The surface that this antibody covered was a patch of helix, loops and short strands on ferrous iron transport protein A from Verrucomicrobiales. It offered greasy side chains, exposed backbone and a few charges to a binder made of a heavy and a light variable domain. Every structure and outcome here is a model's prediction, and none has been tested in the lab.

The target: MPPALADHRDSGNAMTLNQVKAGCDVQIRVLSGPSCDRLRDLGFCEELRIRKISDGRNLICSICGTRMAISRELADQVFVCPVG

The starting antibody: VH: EVQLVESGAEVKKPGASVKVSCKASGYNFNEYFMHWVRQAPGQRLEWMGWIIPLQGHAKYSQKFQDRVTITRDTSASTAYMELSSLRSEDTAIYYCARNPDYDDNDYSNHPGPVLGYWGQGTLVTVSS VL: QSALTQPASVSGSPGQSITISCTGTSSDVGDLNFVSWFQQHPGKAPKLMLYDDSKRASGVSSRFSGSKSGNTASLTISGLQAEDEADYYCSSSIDGTDVVFGGGTKLTVL

Backbone model:
Amino acid sequence: MPPALADHRDSGNAMTLNQVKAGCDVQIRVLSGPSCDRLRDLGFCEELRIRKISDGRNLICSICGTRMAISRELADQVFVCPVG
Amino acid sequence: EVQLVESGAEVKKPGASVKVSCKASGYNFNEYFMHWVRQAPGQRLEWMGWIIPLQGHAKYSQKFQDRVTITRDTSASTAYMELSSLRSEDTAIYYCARNPDYDDNDYSNHPGPVLGYWGQGTLVTVSS
Amino acid sequence: QSALTQPASVSGSPGQSITISCTGTSSDVGDLNFVSWFQQHPGKAPKLMLYDDSKRASGVSSRFSGSKSGNTASLTISGLQAEDEADYYCSSSIDGTDVVFGGGTKLTVL
């Protein structure tokens, strides 16, 4: 059930990795978009925790102890929720 | 303390398969990529692929993608690498490796994997 | 997959400094593909010495230092000791998660 994508007021948790503030930890809820296979090849999979490091022209994040740079177009296909 | 302990040496004939295990301890197995790297005698290190243990998703080097399968058993904290259709040039030491611990206060840019912990290596000999 | 180029061998005397180079294409070394360095003694697994071009791994002596200029990374070992005799490999990433290694450099301490 994807309620976070269907209810933008009560879900509270529907946001993309682009919308996360640097320094925050989030969990991947769903990948949605034309580049999902590429995102999985970079290690972006549901349930994984990500720490967003910085917001330059490329988004820098940490996933499974590996730091990565991805385009903002790719980051808009990664839907996350805060973990604390 | 992080430890990666691999299975024992194997001798195989061409055309067979081999499955090497890597048992992890001293950390949460699900939280880190596990990589496989091999080294033929006198040759450079070759990256074979990785797995995300929590999900079971694996990615393979293009050289090996048709013959390698990387899996894990999360209840045993163990990763596996299986290489099929063995040839004599597959004779090598096979290593598992994990990235180092992330420092919470260090946000320097580390694009890509850093292989900080290594198993002891498993010699696989393929001879006709 | 792209190779990183290292000299086949280097040598030095105890107490000297030596430098091992690692050269790739400008996108492999000079951009977001940061370099790691590994030491490997005969019969042993590789040991991570440096990562992120110049950061020392935990427990690694300050005699080991790293730098990068353009598309060439360098490992410098100062105060050379007999125990430093080993093979040294550089590595970088492709596409964020894939790893490529250099061909290795044999360091001989005379």
């Amino acid at each position: 059930m994807p309620p976070a994508l269907a209810d933008h007021r009560d879900s509270g948790n529907a946001m993309t990795l682009n919308q996360v503030k640097a320094g925050c930890d989030v969990q991947i809820r769903v990948l949605s978009g034309p580049s999902c296979d590429r995102l999985r090849d970079l290690g972006f999979c549901e349930e994984l925790r990500i720490r967003k490091i910085s917001d330059g022209r490329n988004l820098i994040c940490s996933i499974c102890g590996t730091r990565m740079a991805i385009s903002r177009e790719l980051a808009d296909q990664v839907f996350v929720c805060p973990v604390g | 303390e992080v430890q990666l302990v691999e299975s024992g040496a194997e001798v195989k004939k061409p055309g067979a398969s081999v499955k090497v295990s890597c048992k992890a301890s001293g950390y949460n197995f699900n939280e880190y990529f596990m990589h496989w790297v091999r080294q033929a005698p006198g040759q450079r290190l070759e990256w074979m692929g990785w797995i995300i243990p929590l999900q079971g998703h694996a990615k393979y080097s293009q050289k090996f993608q048709d013959r390698v399968t990387i899996t894990r058993d999360t209840s045993a904290s163990t990763a596996y690498m299986e290489l099929s259709s063995l040839r004599s040039e597959d004779t090598a030491i096979y290593y598992c490796a994990r990235n180092p611990d992330y420092d919470d206060n260090d946000y320097s840019n580390h694009p890509g994997p850093v292989l900080g912990y290594w198993g002891q290596g498993t010699l696989v000999t393929v001879s006709s | 997959q792209s190779a990183l180029t290292q000299p086949a061998s280097v040598s030095g005397s105890p107490g000297q400094s030596i430098t091992i180079s690692c050269t790739g294409t400008s996108s492999d070394v000079g951009d977001l593909n940061f370099v790691s360095w590994f030491q490997q003694h005969p019969g042993k697994a590789p040991k991570l010495m440096l990562y992120d071009d110049s950061k020392r791994a935990s427990g690694v002596s300050s005699r080991f230092s790293g730098s990068k200029s353009g598309n060439t990374a360098s490992l410098t070992i100062s105060g050379l000791q007999a125990e430093d005799e080993a093979d040294y490999y550089c590595s970088s990433s492709i596409d964020g998660t894939d790893v490529v290694f250099g061909g290795g450099t044999k360091l001989t301490v005379l």

Antibody residues carry the prefix H: or L: for the heavy or light chain, numbered sequentially along each, and target residues have no prefix. At the start, CDR-H2 lay across the target from R40 to L48, CDR-H3 reached toward C64, G65 and R67, and CDR-L3 touched L42 and M68. A script chose the edits, and each mutant was built on and compared with the incumbent, the best design so far.

The first mutant combined H:I52H with L:D95E. The isoleucine had packed against G43 and L48, while the aspartate only grazed R38 and L42. Introducing the pair lowered the predicted affinity for the target. The model could not place this mutant with confidence, so there were no new contacts to inspect. A polar ring may have been a poor substitute for isoleucine on a nonpolar spot, though the two edits could not be separated.

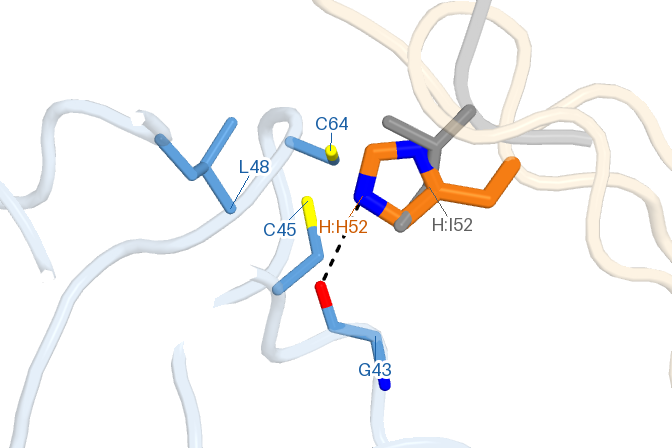
H:I52H beside G43, C45, L48 and C64, with the old side chain in gray, the new one in orange and target residues in blue. Dashes in these pictures mark polar contacts in a single prediction; a bond that most other predictions lack is treated as absent in the text.

H:K59E reversed the charge of a CDR-H2 lysine that had rested against D41. Under this edit, the modelled interface became weaker. No dependable pose emerged, but the chemistry suggested a simple reason: a positive charge beside the target's aspartate had become a negative one, probably trading attraction for repulsion.

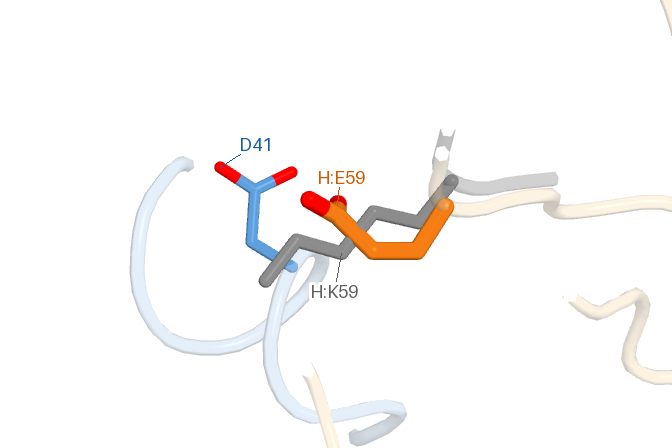
H:K59E near D41, with the mutant laid onto the incumbent's pose.

Next came H:N99E in CDR-H3, where the asparagine had hydrogen-bonded to the backbone of C64 and G65 and packed against G65. This variant was predicted to perform worse than the incumbent, and its position on the target was uncertain. An asparagine amide can both donate and accept hydrogen bonds, whereas a charged glutamate only accepts them. Its extra length and charge probably suited this close backbone contact badly too.

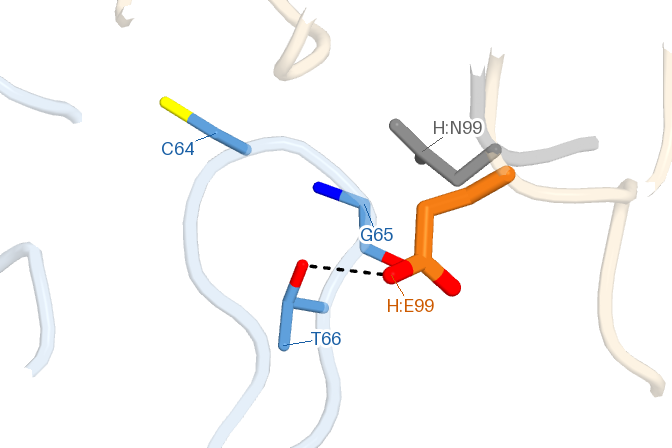
H:N99E with C64, G65 and T66.

H:S108A removed the hydroxyl from a serine that had only brushed R67. The model suggested that this hindered recognition of the target, and it found no convincing pose. So faint a contact did not explain the loss, although the hydroxyl might have helped shape the long CDR-H3 loop.

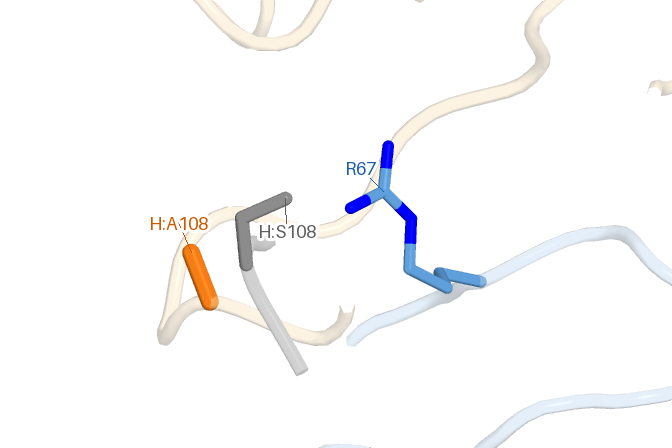
H:S108A next to R67.

H:G112L and L:T97S were tried together. The glycine had made a backbone-to-backbone hydrogen bond with R67, and the threonine had packed against L42 and M68. Predicted binding went down, with no reliable placement. Either edit could have been responsible. Leucine added bulk where two backbones met, while serine lacked the methyl group that could lean on the two greasy residues.

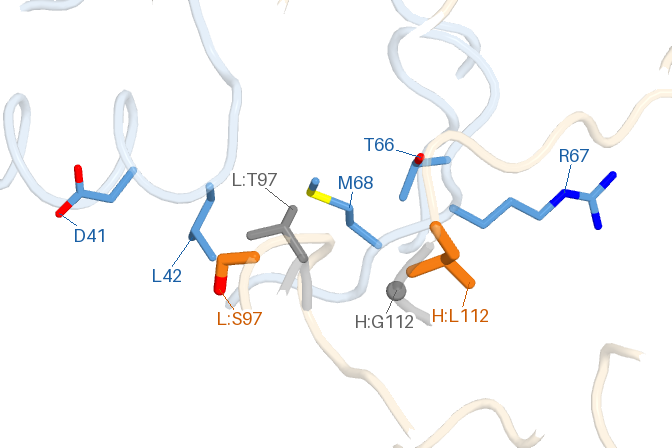
H:G112L and L:T97S laid onto the incumbent's pose, with D41, L42, T66, R67 and M68.

Another mutant replaced two aromatic residues, through H:F33D and H:Y107H. The phenylalanine, in CDR-H1, had sat against C64, and the tyrosine against I53. Introducing both edits reduced the computed affinity and left the pose unresolved. Pressing an aspartate against a largely nonpolar surface was plausibly costly, since a charge gives up water reluctantly, but the histidine may have contributed as well.

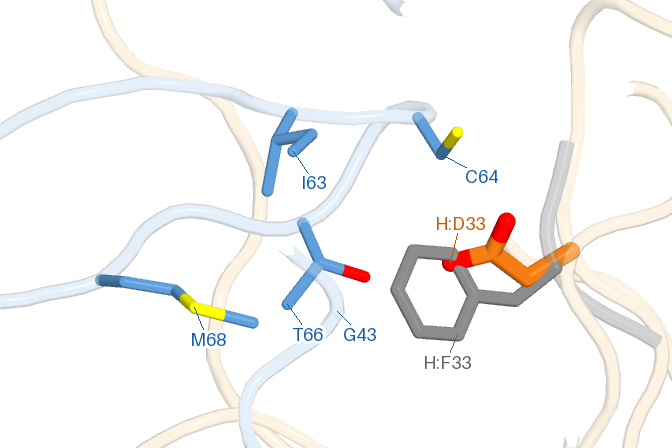
H:F33D laid onto the incumbent's pose, among G43, I63, C64, T66 and M68.

H:L54I swapped a leucine that had packed on L48 for its isomer. With this edit, the predicted interface grew weaker, and the model settled on no trustworthy arrangement. Size and greasiness were unchanged, which pointed to shape. Isoleucine branches right beside the backbone, and that may have been awkward in this turn of CDR-H2.

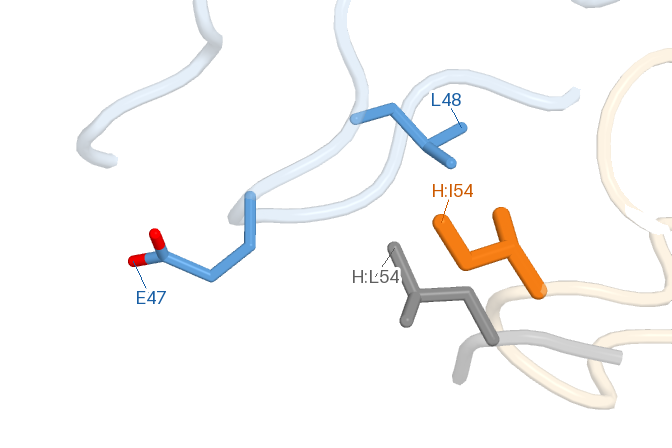
H:L54I beside E47 and L48.

H:F33L came paired with L:L32A. The phenylalanine had touched C64, and the light-chain leucine had no consistent contact with the target. In the predictions this variant performed on par with the incumbent, which stayed in place. The antibody took up a different pose, however, with H:L33 just skimming T66 and M68 and L:A32 still making no lasting contact. The tie therefore did not show that leucine could do the ring's job in the original arrangement.

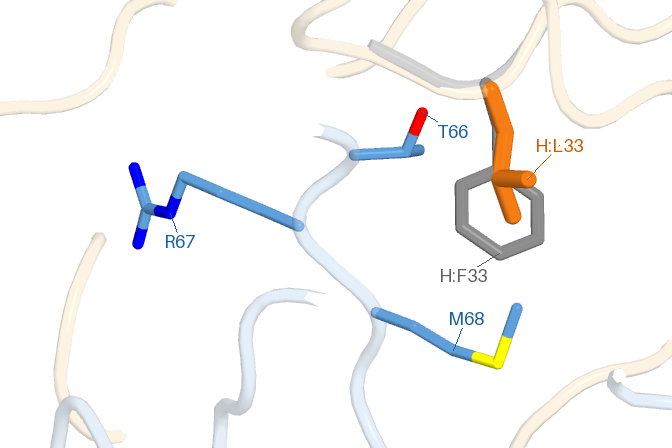
H:F33L with T66, R67 and M68, the old binder laid onto the new pose.

H:I52M and H:L54Y changed two neighbors in CDR-H2, both of which had packed on L48, with the isoleucine also covering G43. The model suggested that the pair impaired recognition, and it could not dock the mutant with any certainty. A longer side chain and a bulkier one may together have crowded the loop against the target.

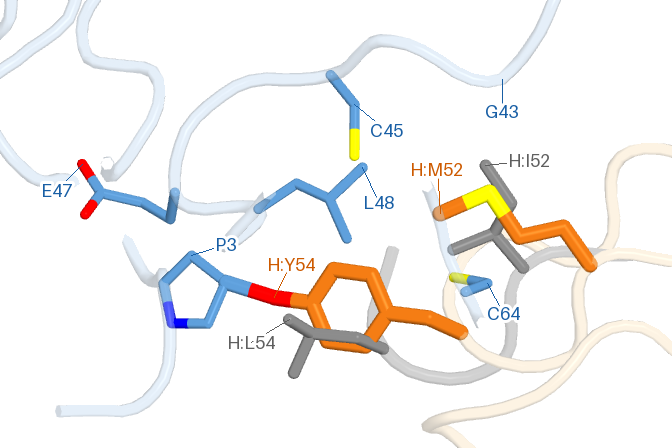
H:I52M and H:L54Y with G43, C45, E47, L48 and C64.

H:I52V trimmed a single carbon from that same isoleucine over G43 and L48. Predicted binding went up, and this mutant became the incumbent. Valine kept both contacts, while H:F33 gained packing on T66 and M68 and H:W50 on L42. In exchange, H:N99 lost its hydrogen bond to C64, H:Y102 came away from R67, and H:Y107 left I53. The smaller side chain probably let the nearby aromatic rings settle closer, a reading consistent with the poorer showing of the mutants carrying histidine or methionine here.

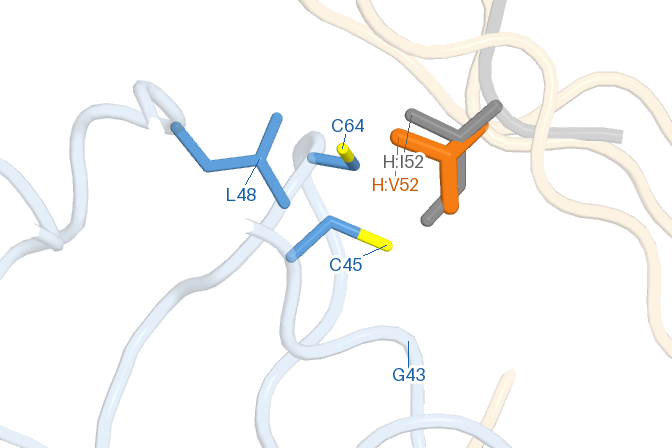
H:I52V with G43, C45, L48 and C64.

On top of H:I52V came H:P111V and a second try of L:D95E. The proline had packed against M68 and A69, and the aspartate had lightly touched R38 and L42. Introducing these edits raised the predicted affinity by a large margin, and both were carried forward. H:V111 retained the proline's contacts and added I60 and R67, whereas L:E95 made no steady contact in this structure. Valine was the likelier contributor, since its branched side chain covered more of the nonpolar strand surface and it freed the backbone from proline's ring. Neither edit was tested alone, however.

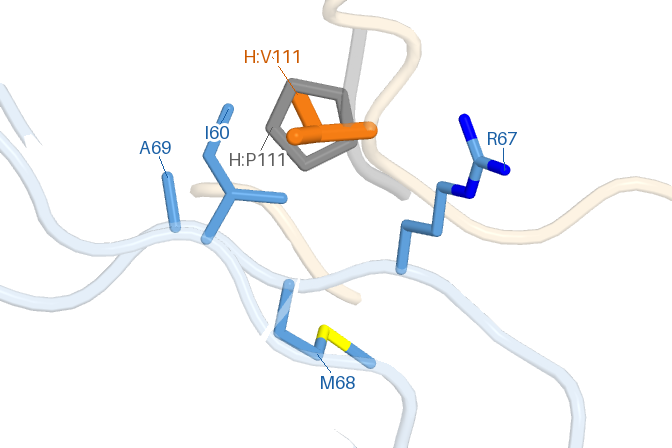
H:P111V against I60, R67, M68 and A69.

H:E31K and H:Y102F altered two residues at the rim. The glutamate had barely reached C64 and G65, and the tyrosine by now only grazed G65. Under these edits the modelled interface became stronger, giving a new incumbent. Both replacements touched the same residues just as lightly. Elsewhere, H:V52 registered packing on L48 and H:H57 on C45, while H:W50 and H:V52 slipped off G43 and H:L54 off E47. These small shifts offered no clear explanation for the gain.

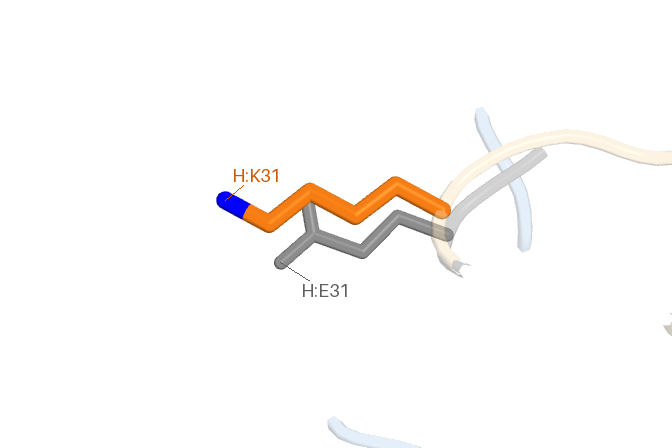
H:E31K, with no target residue close enough to be drawn.

H:F33Y was then combined with H:G112T. By this stage the phenylalanine was nestled among G43, I63, C64, T66 and M68, with a backbone-to-backbone hydrogen bond to C64, and the glycine still bonded to the backbone of R67. This variant was predicted to perform far worse than the incumbent, and it had no credible pose. Tyrosine may have pushed a hydroxyl into a snug, mostly nonpolar site, and threonine may have obstructed the backbone pairing. Both mutants that replaced H:G112 had now lost ground, though each carried a second edit.

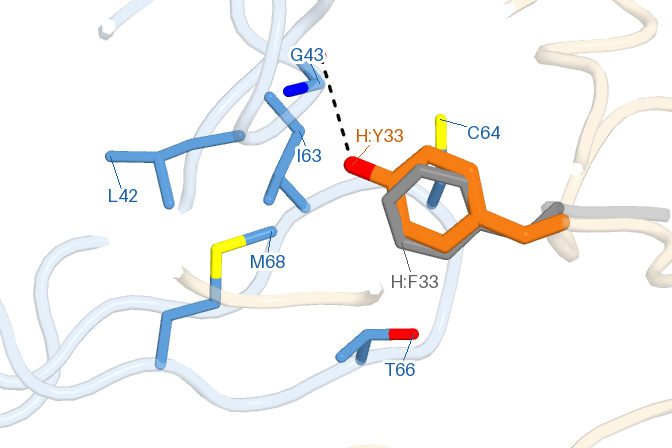
H:F33Y among L42, G43, I63, C64, T66 and M68.

H:L54E arrived with H:D101E. The leucine had packed on L48, and the aspartate had no regular partner on the target. The model suggested that this pair enhanced recognition, and both edits joined the incumbent. Neither glutamate made a steady contact. H:Q55 picked up L48, and H:W50 and H:H57 gained G43. Meanwhile H:V52 lost L48, H:H57 lost a hydrogen bond to D41, and H:N99 stopped packing on G65. The leucine's contact was apparently dispensable. Perhaps a flexible glutamate could turn toward water where isoleucine and tyrosine had fitted poorly, but the gain could not be assigned to either edit.

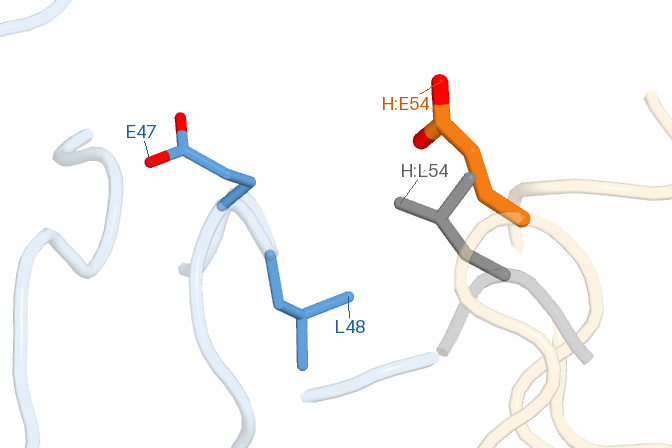
H:L54E near E47 and L48.

H:H110Q replaced a CDR-H3 histidine that had just touched R67. Predicted binding stayed about where it was, and the incumbent was retained. Glutamine brushed R67 equally lightly, suggesting that either polar side chain could serve at this peripheral position.

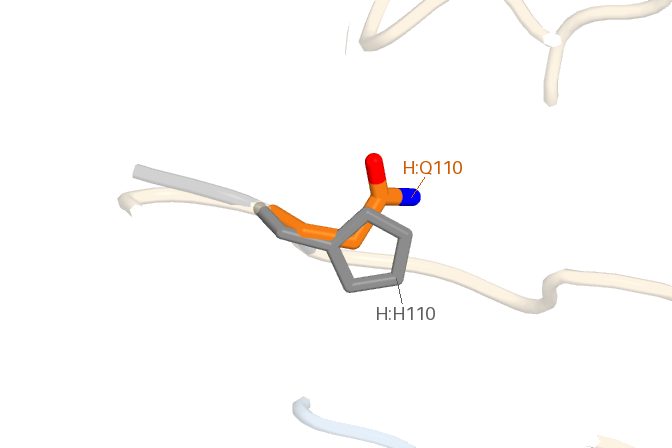
H:H110Q, with no target residue near enough to be drawn.

The best design overall carried H:E31K, H:I52V, H:L54E, H:D101E, H:Y102F, H:P111V and L:D95E. It was predicted to bind far better than the starting antibody, and its interface was modelled with confidence.

Its sequence: VH: EVQLVESGAEVKKPGASVKVSCKASGYNFNKYFMHWVRQAPGQRLEWMGWIVPEQGHAKYSQKFQDRVTITRDTSASTAYMELSSLRSEDTAIYYCARNPEFDDNDYSNHVGPVLGYWGQGTLVTVSS VL: QSALTQPASVSGSPGQSITISCTGTSSDVGDLNFVSWFQQHPGKAPKLMLYDDSKRASGVSSRFSGSKSGNTASLTISGLQAEDEADYYCSSSIEGTDVVFGGGTKLTVL

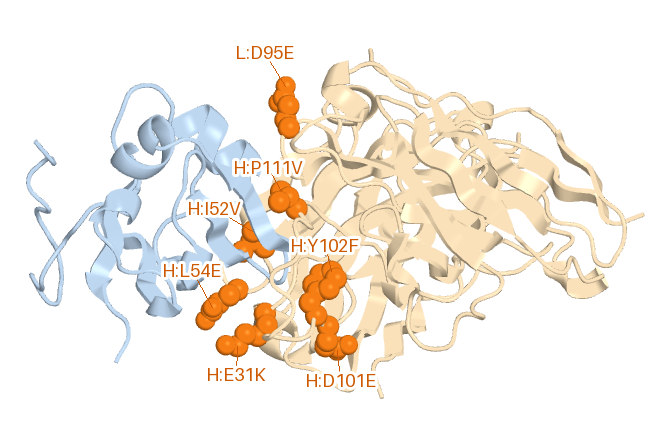
The whole final complex, with the target in pale blue, the antibody in pale orange and the side chains that differ from the start as orange spheres.

For this target, the predictions favored well-fitted nonpolar side chains at the center. In the final model, H:F33 lay among G43, I63, C64, T66 and M68, and H:W50 covered D41 through G43. A compact valine at H:52 sat against C64, and another at H:111 against M68 and A69. L:T97 packed on L42 and M68 while hydrogen-bonding to the backbone of D41.

Around that core, the favored designs paired with the target's exposed backbone. The amide of H:N99 bonded to G65, H:Q55 to E47 and H:H57 to R40, while H:G112 met R67 backbone to backbone. Complementary charges sat at the edge, with H:K59 beside D41 and L:E95 forming a salt bridge to R38 in the final structure.

The predictions argued against an acid at H:59 or H:99, isoleucine at H:54 and loss of the H:S108 hydroxyl. Less directly, because the evidence came from paired edits, they discouraged larger side chains at H:52, a charge or hydroxyl at H:33, and added bulk at H:112. Rim positions such as H:31, H:102 and H:110 appeared to leave more room for change.